Scientist: The target is an antitoxin Xre/MbcA/ParS-like toxin-binding domain-containing protein from Sulfitobacter: MMTSDEKQAILCAIPKLFTRWELTEQQSFELLGVSREKWNRIQAGHCEEPLTEDQSMRAGTLIGIHVALGTIFTKPRCYNWLRLPNRAAFFAGQPAITVMIAGGLPTIIRVRQYLEAELAM

The starting binder is a nanobody: EVQLVESGGGLVQPGGSLTLSCAASGSTFSDYKMAWYRQAPGKKRELVAGINIRGNTVYMDSVKGRFTISRDNAKNSVYLQMNSLRAEDTAVYYCAARDSKYLQSGPWYWGQGTLVTVSS

Co-folded model of the target and the binder:
């Protein structure tokens, strides 16, 4: 359960992260589960935007994915991995970003778990 | 695809030390997770130690504190420093590599193995 301050700090970080991940505008608002209009306000610096619990958990989980990728990979792979096609059964040849947008929060969580399993190896 | 050649195996007394080396060729070594596995006669091959492209390491419990895995990307090499060797460490040691792009789903490539015998 994230506090209100934690939710805001995470949301302030999301635009920079999505820029590093080279997401399009459409990928960005779809991944976070917000409207295009709300995404535009967040991208403009409005970190106080109210989010649903689903959206807040998406944001927090995406930060967790970023941390795991930085532990697994060096640059530039830590930033581009989610855009590369992945033949693992879970991804079925699609990039992780495509699978996460299609599956929403449950799939975003599964991607984080997939990355964390690599660290336990 | 990557090719792996192990060296440094041999006969050593209990309590002794040995350094295994693995030279990699044929691919971009810095993109590969590297590992040492071992197989004693009649046993299944088991992970001894692993090191990812960031340098993060994992060890099987029985070797923690005694063995150290390291990598040198400039020399396309991975090493296993084995200290305080015990009779149960006797095995053929295999260098293994997996392209990190595919994580758990990528194929492993294997060397031919190097024999380590720990005997009085």
């Amino acid at each position: 359960m994230m506090t209100s301050d934690e939710k805001q700090a995470i949301l302030c970080a999301i635009p920079k992260l999505f820029t590093r991940w080279e997401l399009t505008e459409q990928q960005s608002f779809e991944l976070l589960g917000v409207s295009r209009e709300k995404w535009n306000r967040i991208q403009a610096g409005h970190c106080e935007e109210p989010l649903t619990e689903d959206q807040s958990m998406r944001a927090g989980t995406l930060i967790g994915i970023h941390v795991a990728l930085g532990t697994i990979f060096t640059k530039p792979r830590c930033y581009n991995w989610l855009r590369l096609p992945n033949r693992a059964a879970f991804f079925a040849g699609q990039p992780a970003i495509t699978v996460m947008i299609a599956g929403g929060l449950p799939t975003i969580i599964r991607v984080r778990q997939y990355l964390e399993a690599e660290l336990a190896m | 695809e990557v090719q792996l050649v192990e060296s440094g195996g041999g006969l050593v007394q209990p309590g002794g030390s040995l350094t295994l080396s693995c030279a990699a060729s044929g691919s971009t070594f810095s993109d590969y997770k590297m590992a040492w596995y071992r197989q004693a006669p009649g046993k299944k091959r088991e992970l001894v130690a692993g090191i990812n492209i960031r340098g993060n390491t994992v060890y099987m419990d029985s070797v923690k504190g005694r063995f150290t895995i390291s990598r040198d990307n400039a020399k396309n090499s991975v090493y296993l420093q084995m200290n305080s060797l015990r009779a149960e460490d006797t095995a053929v040691y295999y260098c293994a590599a997996r392209d990190s792009k595919y994580l758990q789903s990528g194929p492993w490539y294997w060397g031919q193995g190097t024999l380590v015998t720990v005997s009085s």

Which part of the target matters here?

Colleague: The site includes target residues Gly70 to Thr74, Arg77, Trp81, a loop carrying Arg87 and Ala88, and a mostly helical stretch from Tyr114 to Met121. Numbering runs sequentially along each chain, without an antibody scheme. Every structure and outcome we discuss is computed rather than measured.

Scientist: What happens with arginine 98 to glycine and serine 105 to leucine, both in CDR3, the binder's third binding loop?

Colleague: The starting design has no reliable placement on the target, so the contacts of all its residues are unknown. This variant scores below it. Its placement is also uncertain, so contacts cannot explain the drop.

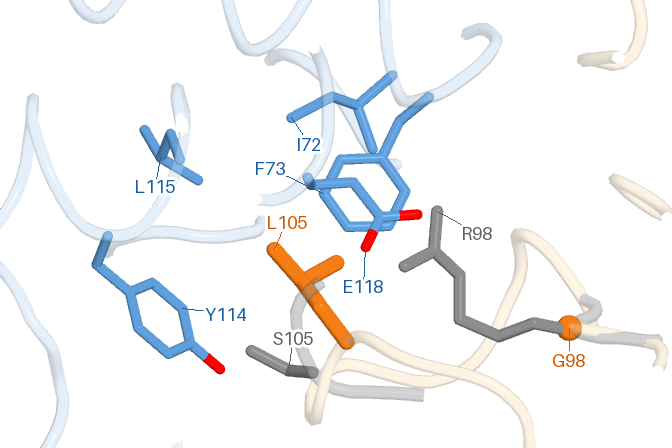
Arginine 98 to glycine and serine 105 to leucine, with the old binder overlaid on the new pose, old side chains gray, new ones orange, and target Ile72, Phe73, Tyr114, Leu115 and Glu118 blue. Each close-up shows one of several predicted models, with close polar atoms joined by dashes; only those that persist from model to model count as bonds in the text.

Scientist: What about arginine 98 to isoleucine with glutamine 104 to serine?

Colleague: Predicted binding is weaker than for the start, and the pose remains unsettled. CDR3 loses a positive charge and has a polar side chain shortened, and either could be responsible.

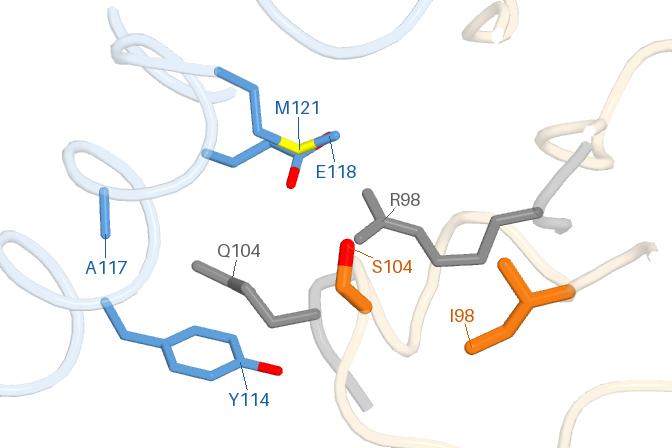
Arginine 98 to isoleucine and glutamine 104 to serine, with target Tyr114, Ala117, Glu118 and Met121.

Scientist: And glutamine 104 to histidine alone?

Colleague: That is predicted to diminish binding relative to the start. A ring may suit this CDR3 position less well than a flexible amide, though there is no dependable structure to support that.

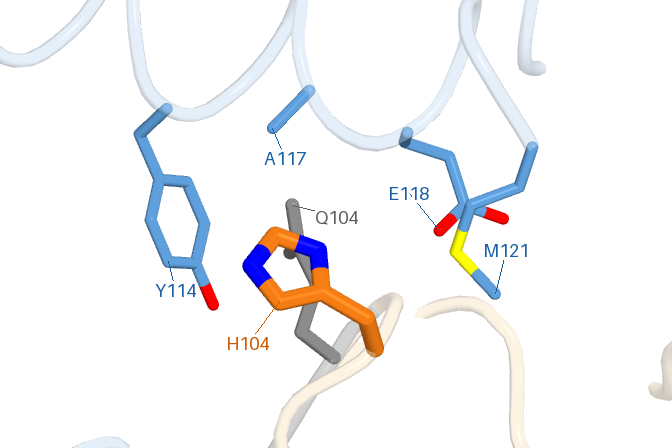
Glutamine 104 to histidine, with target Tyr114, Ala117, Glu118 and Met121.

Scientist: How does arginine 54 to lysine in CDR2 fare alongside serine 100 to phenylalanine in CDR3?

Colleague: The pair comes out behind the start in the prediction. One mutation keeps a positive charge and the other adds aromatic bulk, but without a clear pose I cannot blame either.

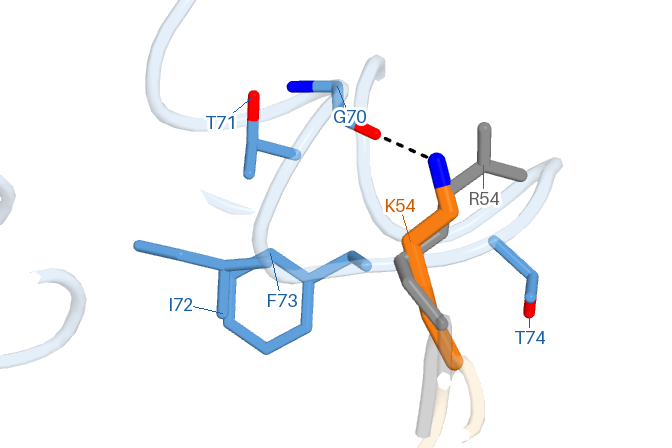
Arginine 54 to lysine, with target Gly70 through Thr74.

Scientist: Suppose arginine 54 to lysine comes with glutamine 104 to serine instead.

Colleague: The predicted effect is negative against the start, with contacts again unresolved. Both variants carrying Ser104 fall behind, which may reflect a preference for glutamine, though neither isolates it.

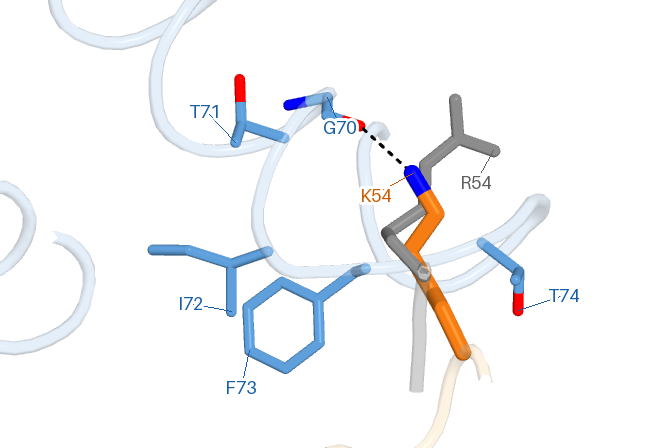
Arginine 54 to lysine in this variant, with target Gly70 through Thr74.

Scientist: What do arginine 98 to glutamine and tyrosine 102 to lysine do?

Colleague: Together they score below the start. They move a positive charge along CDR3 and remove an aromatic ring, but the model is too uncertain to show which matters.

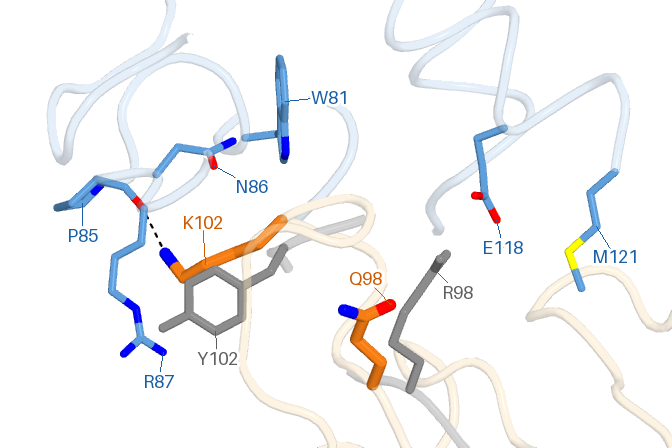
Arginine 98 to glutamine and tyrosine 102 to lysine, with target Trp81, Arg87, Glu118 and Met121.

Scientist: At the same positions, what about arginine 98 to threonine and tyrosine 102 to arginine?

Colleague: Predicted binding is again weaker than for the start, with no trustworthy pose. Binder position 102 may prefer a ring to a positive charge, although the mutations at 98 confound both comparisons.

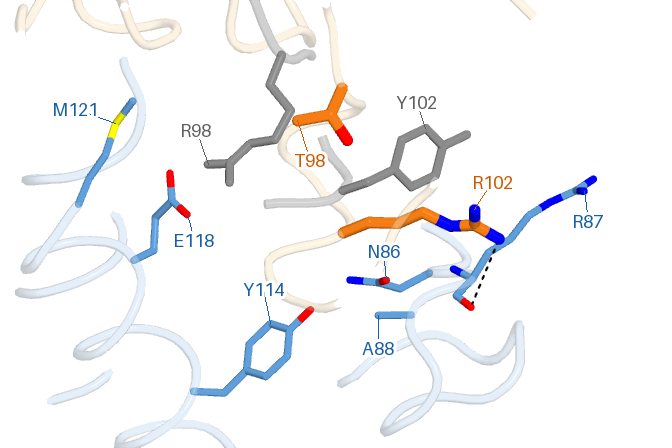
Arginine 98 to threonine and tyrosine 102 to arginine, with target Arg87, Ala88, Tyr114, Glu118 and Met121.

Scientist: Back in CDR2, how does arginine 54 to tryptophan compare?

Colleague: It comes out behind the start in the prediction. A flexible, charged chain may fit better here than a broad, rigid ring, but I infer that from chemistry alone.

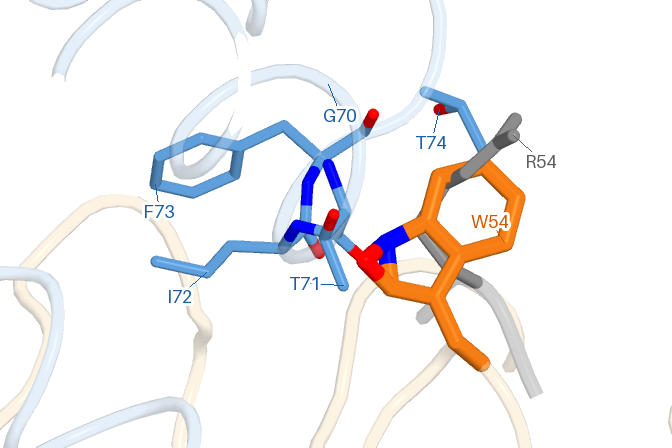
Arginine 54 to tryptophan, with target Gly70 through Thr74.

Scientist: And serine 100 to aspartate with glutamine 104 to histidine?

Colleague: This CDR3 pair is predicted to diminish binding against the start, and its placement stays unclear. His104 is unfavorable alone, so the added negative charge need not be the cause.

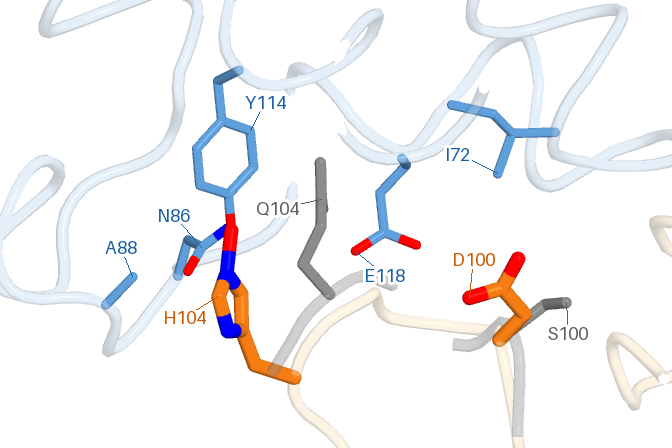
Serine 100 to aspartate and glutamine 104 to histidine, with the old binder overlaid on the new pose and target Ile72, Asn86, Ala88, Tyr114 and Glu118.

Scientist: What does arginine 98 to valine do by itself?

Colleague: It scores below the start. Valine branches close to the backbone, which might disturb the base of CDR3, but there are no reliable contacts to explain the result.

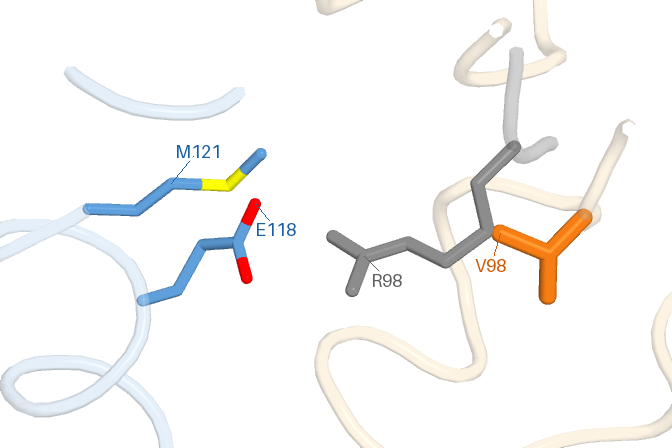
Arginine 98 to valine, with target Glu118 and Met121.

Scientist: How about lysine 33 to arginine in CDR1 with lysine 101 to glutamate in CDR3?

Colleague: The predicted effect is negative, so the start remains the best design so far. The first mutation preserves a charge and the second reverses one, and the uncertain pose leaves their roles open.

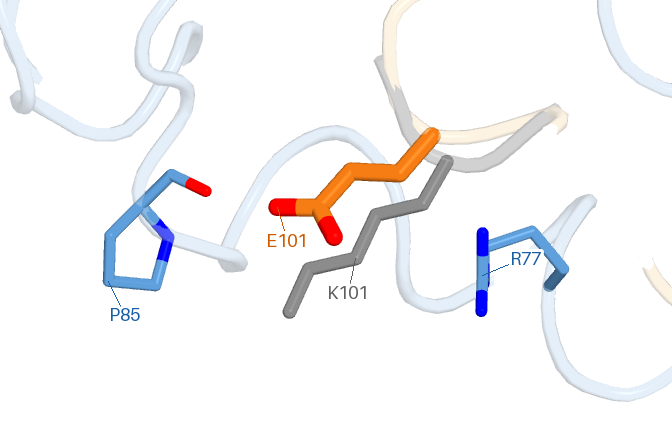
Lysine 101 to glutamate, with target Arg77 and Pro85.

Scientist: What happens with valine 58 to asparagine in CDR2 and tyrosine 102 to phenylalanine in CDR3?

Colleague: Predicted binding is far stronger than for the start, and this becomes the best design so far. The binder now takes a well-defined pose. Its Asn58 hydrogen bonds to the backbone of target Ala120 and rests against Met121, while its Phe102 lies against target Arg87.

Asparagine's amide offers a hydrogen bond that valine's side chain cannot. Phenylalanine drops tyrosine's hydroxyl but keeps a flat ring, a good partner for arginine. Either mutation or both could account for the gain, and both are carried forward.

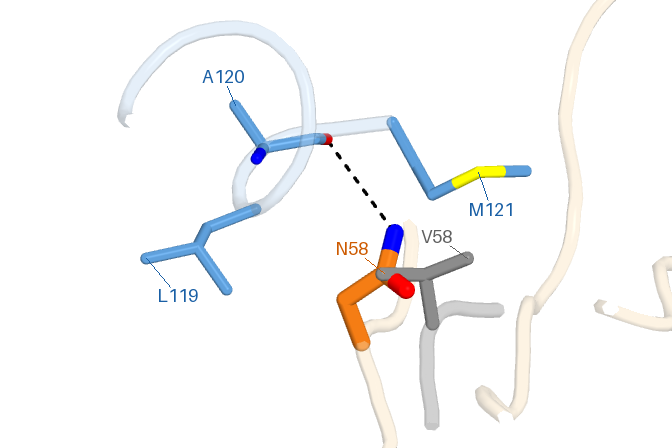
Valine 58 to asparagine, with target Leu119, Ala120 and Met121.

Scientist: On that design, what about arginine 54 to lysine and asparagine 56 to leucine, both in CDR2?

Colleague: Beforehand, binder Arg54 hydrogen bonds to the backbone of target Gly70 and Phe73 and leans on Phe73 and Thr74. Binder Asn56 bonds to the backbone of target Thr71. The variant comes out ahead in the prediction, and both mutations are kept.

Lys54 retains the Gly70 bond and the packing but loses the Phe73 bond, and Leu56 only grazes target Thr71 and Leu119. With hydrogen bonds lost, the contacts do not readily explain the gain. Lys54 also appears in earlier losing pairs, and neither mutation can take the credit alone.

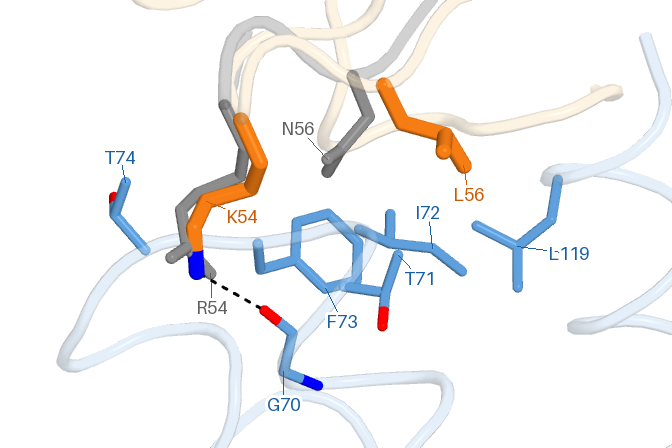
Arginine 54 to lysine and asparagine 56 to leucine, with target Gly70 through Thr74 and Leu119.

Scientist: What follows from lysine 33 to tyrosine with arginine 98 to tyrosine?

Colleague: Both original binder residues form salt bridges with target Glu118. Lys33 also bonds to that residue's backbone, and Arg98 sits against target Met121. The variant scores far below the best design so far, and no longer has a dependable pose. Neutral rings cannot replace the positive charges around the glutamate, which is a plausible cause, although their bulk may also interfere.

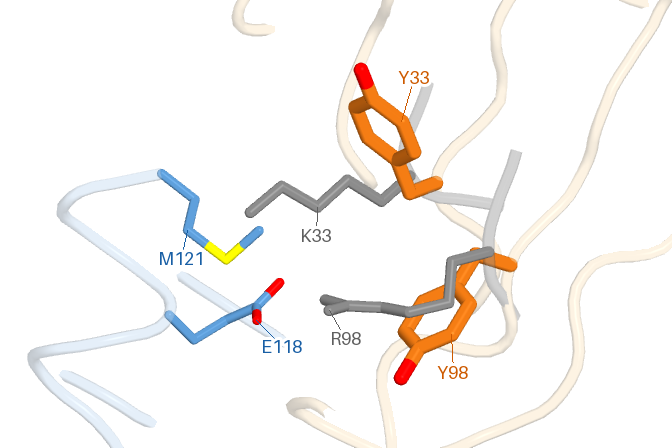
Lysine 33 to tyrosine and arginine 98 to tyrosine, with target Glu118 and Met121.

Scientist: And isoleucine 53 to asparagine with lysine 54 to valine, in CDR2?

Colleague: Binder Ile53 nestles against target Phe73, while Lys54 lies along target Phe73 and Thr74 and reaches the Gly70 backbone. Predicted binding is much weaker than for the best design so far, and the placement becomes uncertain. Polar asparagine is probably a poorer partner for the phenyl ring, and valine has neither lysine's reach nor its amino group. Their separate costs are unknown.

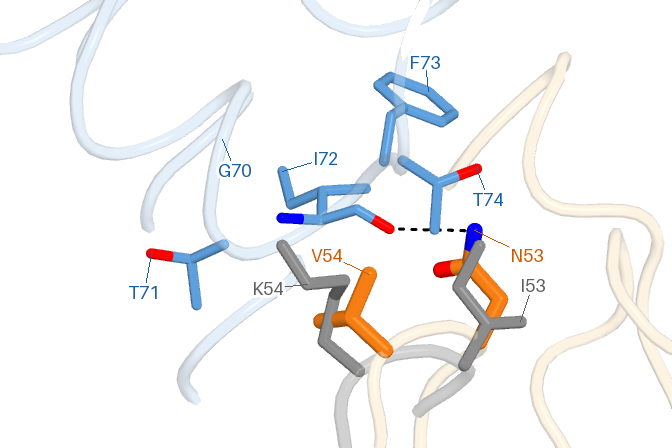
Isoleucine 53 to asparagine and lysine 54 to valine, with target Gly70 through Thr74.

Scientist: How does leucine 56 to tyrosine fare?

Colleague: Binder Leu56 makes only glancing contact with target Thr71 and Leu119. The mutation is predicted to boost binding, and it joins the best design so far. Tyr56 settles against both residues, and binder Asn58 regains its hydrogen bond to the backbone of target Ala120. The larger ring probably fills space that leucine leaves open, and may steady this part of CDR2.

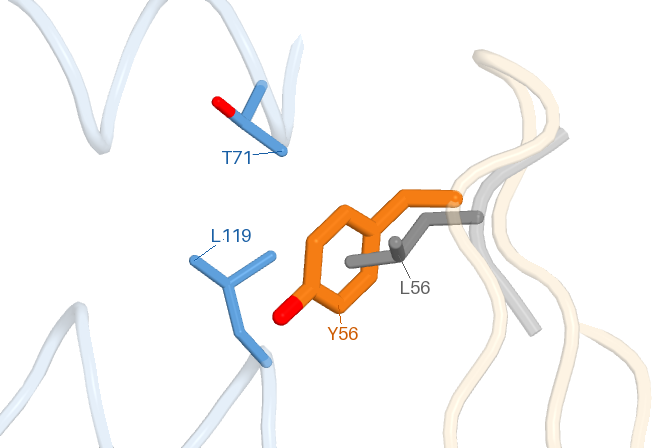
Leucine 56 to tyrosine, with target Thr71 and Leu119.

Scientist: What about arginine 98 to alanine?

Colleague: Binder Arg98 forms a salt bridge with target Glu118. The variant scores about level with the best design so far, so arginine stays.

Ala98 makes no lasting target contact, but other binder residues adjust. Lys33 trades its backbone hydrogen bonds with target Glu118 and Met121 for packing against them, and Gln104 swaps a hydrogen bond to target Tyr114 for one to Glu118. That may compensate for the lost bridge. Arginine thus looks dispensable here, though the earlier valine result warns that the replacement or the surrounding sequence matters.

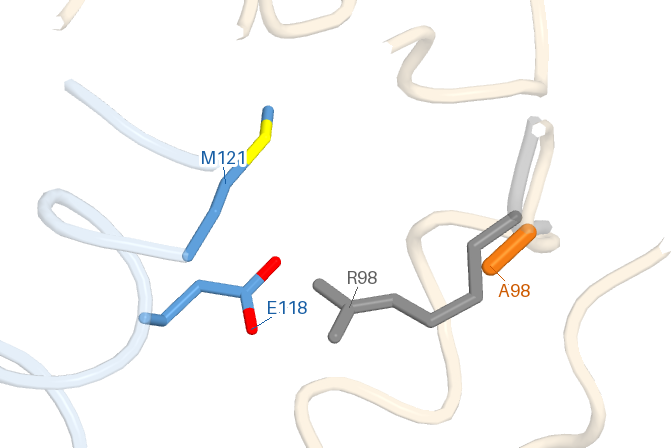
Arginine 98 to alanine, with target Glu118 and Met121.

Scientist: Which design is best overall?

Colleague: It carries arginine 54 to lysine, asparagine 56 to tyrosine, valine 58 to asparagine and tyrosine 102 to phenylalanine. It scores far above the start and has a confidently predicted interface. Its sequence is: EVQLVESGGGLVQPGGSLTLSCAASGSTFSDYKMAWYRQAPGKKRELVAGINIKGYTNYMDSVKGRFTISRDNAKNSVYLQMNSLRAEDTAVYYCAARDSKFLQSGPWYWGQGTLVTVSS

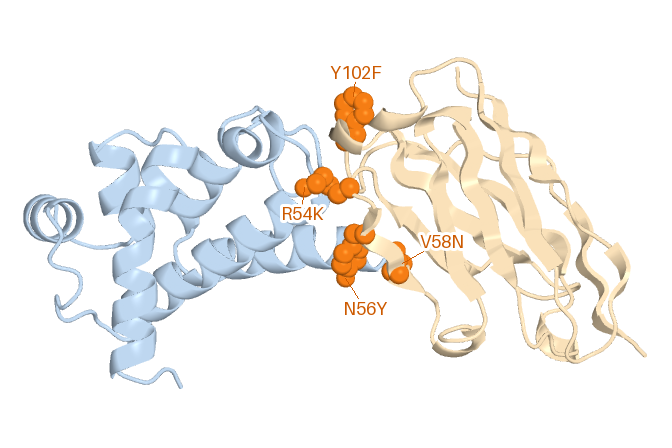
The whole complex, with the target pale blue, the binder pale orange and side chains that differ from the start as orange spheres.

Scientist: So what does this target want from a binder?

Colleague: The predictions favor a CDR2 that combines hydrogen bonds to the target's backbone with packing. Binder Asn52, Lys54 and Asn58 bond to target Thr71, Gly70 and Ala120 respectively. Position 54 seems to suit a long, flexible donor, and an aromatic ring at 56, against target Thr71 and Leu119, is the one gain traced to a single mutation.

Around target Glu118 they favor positive charge, supplied by binder Lys33 and the more replaceable Arg98. In CDR3, the Phe102 ring meets target Arg87, nonpolar Leu103 sits among target Phe73, Trp81, Tyr114 and Glu118, and polar Gln104 bonds to target Tyr114. Binder Lys101, Ser105 and framework Leu47 add packing against target Arg77, Ala88 and Met121 respectively.

In the starting sequence, the predictions disfavor tryptophan at 54, valine at 98 and histidine at 104. Once the pose is established, they argue most strongly against replacing both Lys33 and Arg98 with tyrosine, or pairing a polar asparagine at 53 with a short valine at 54.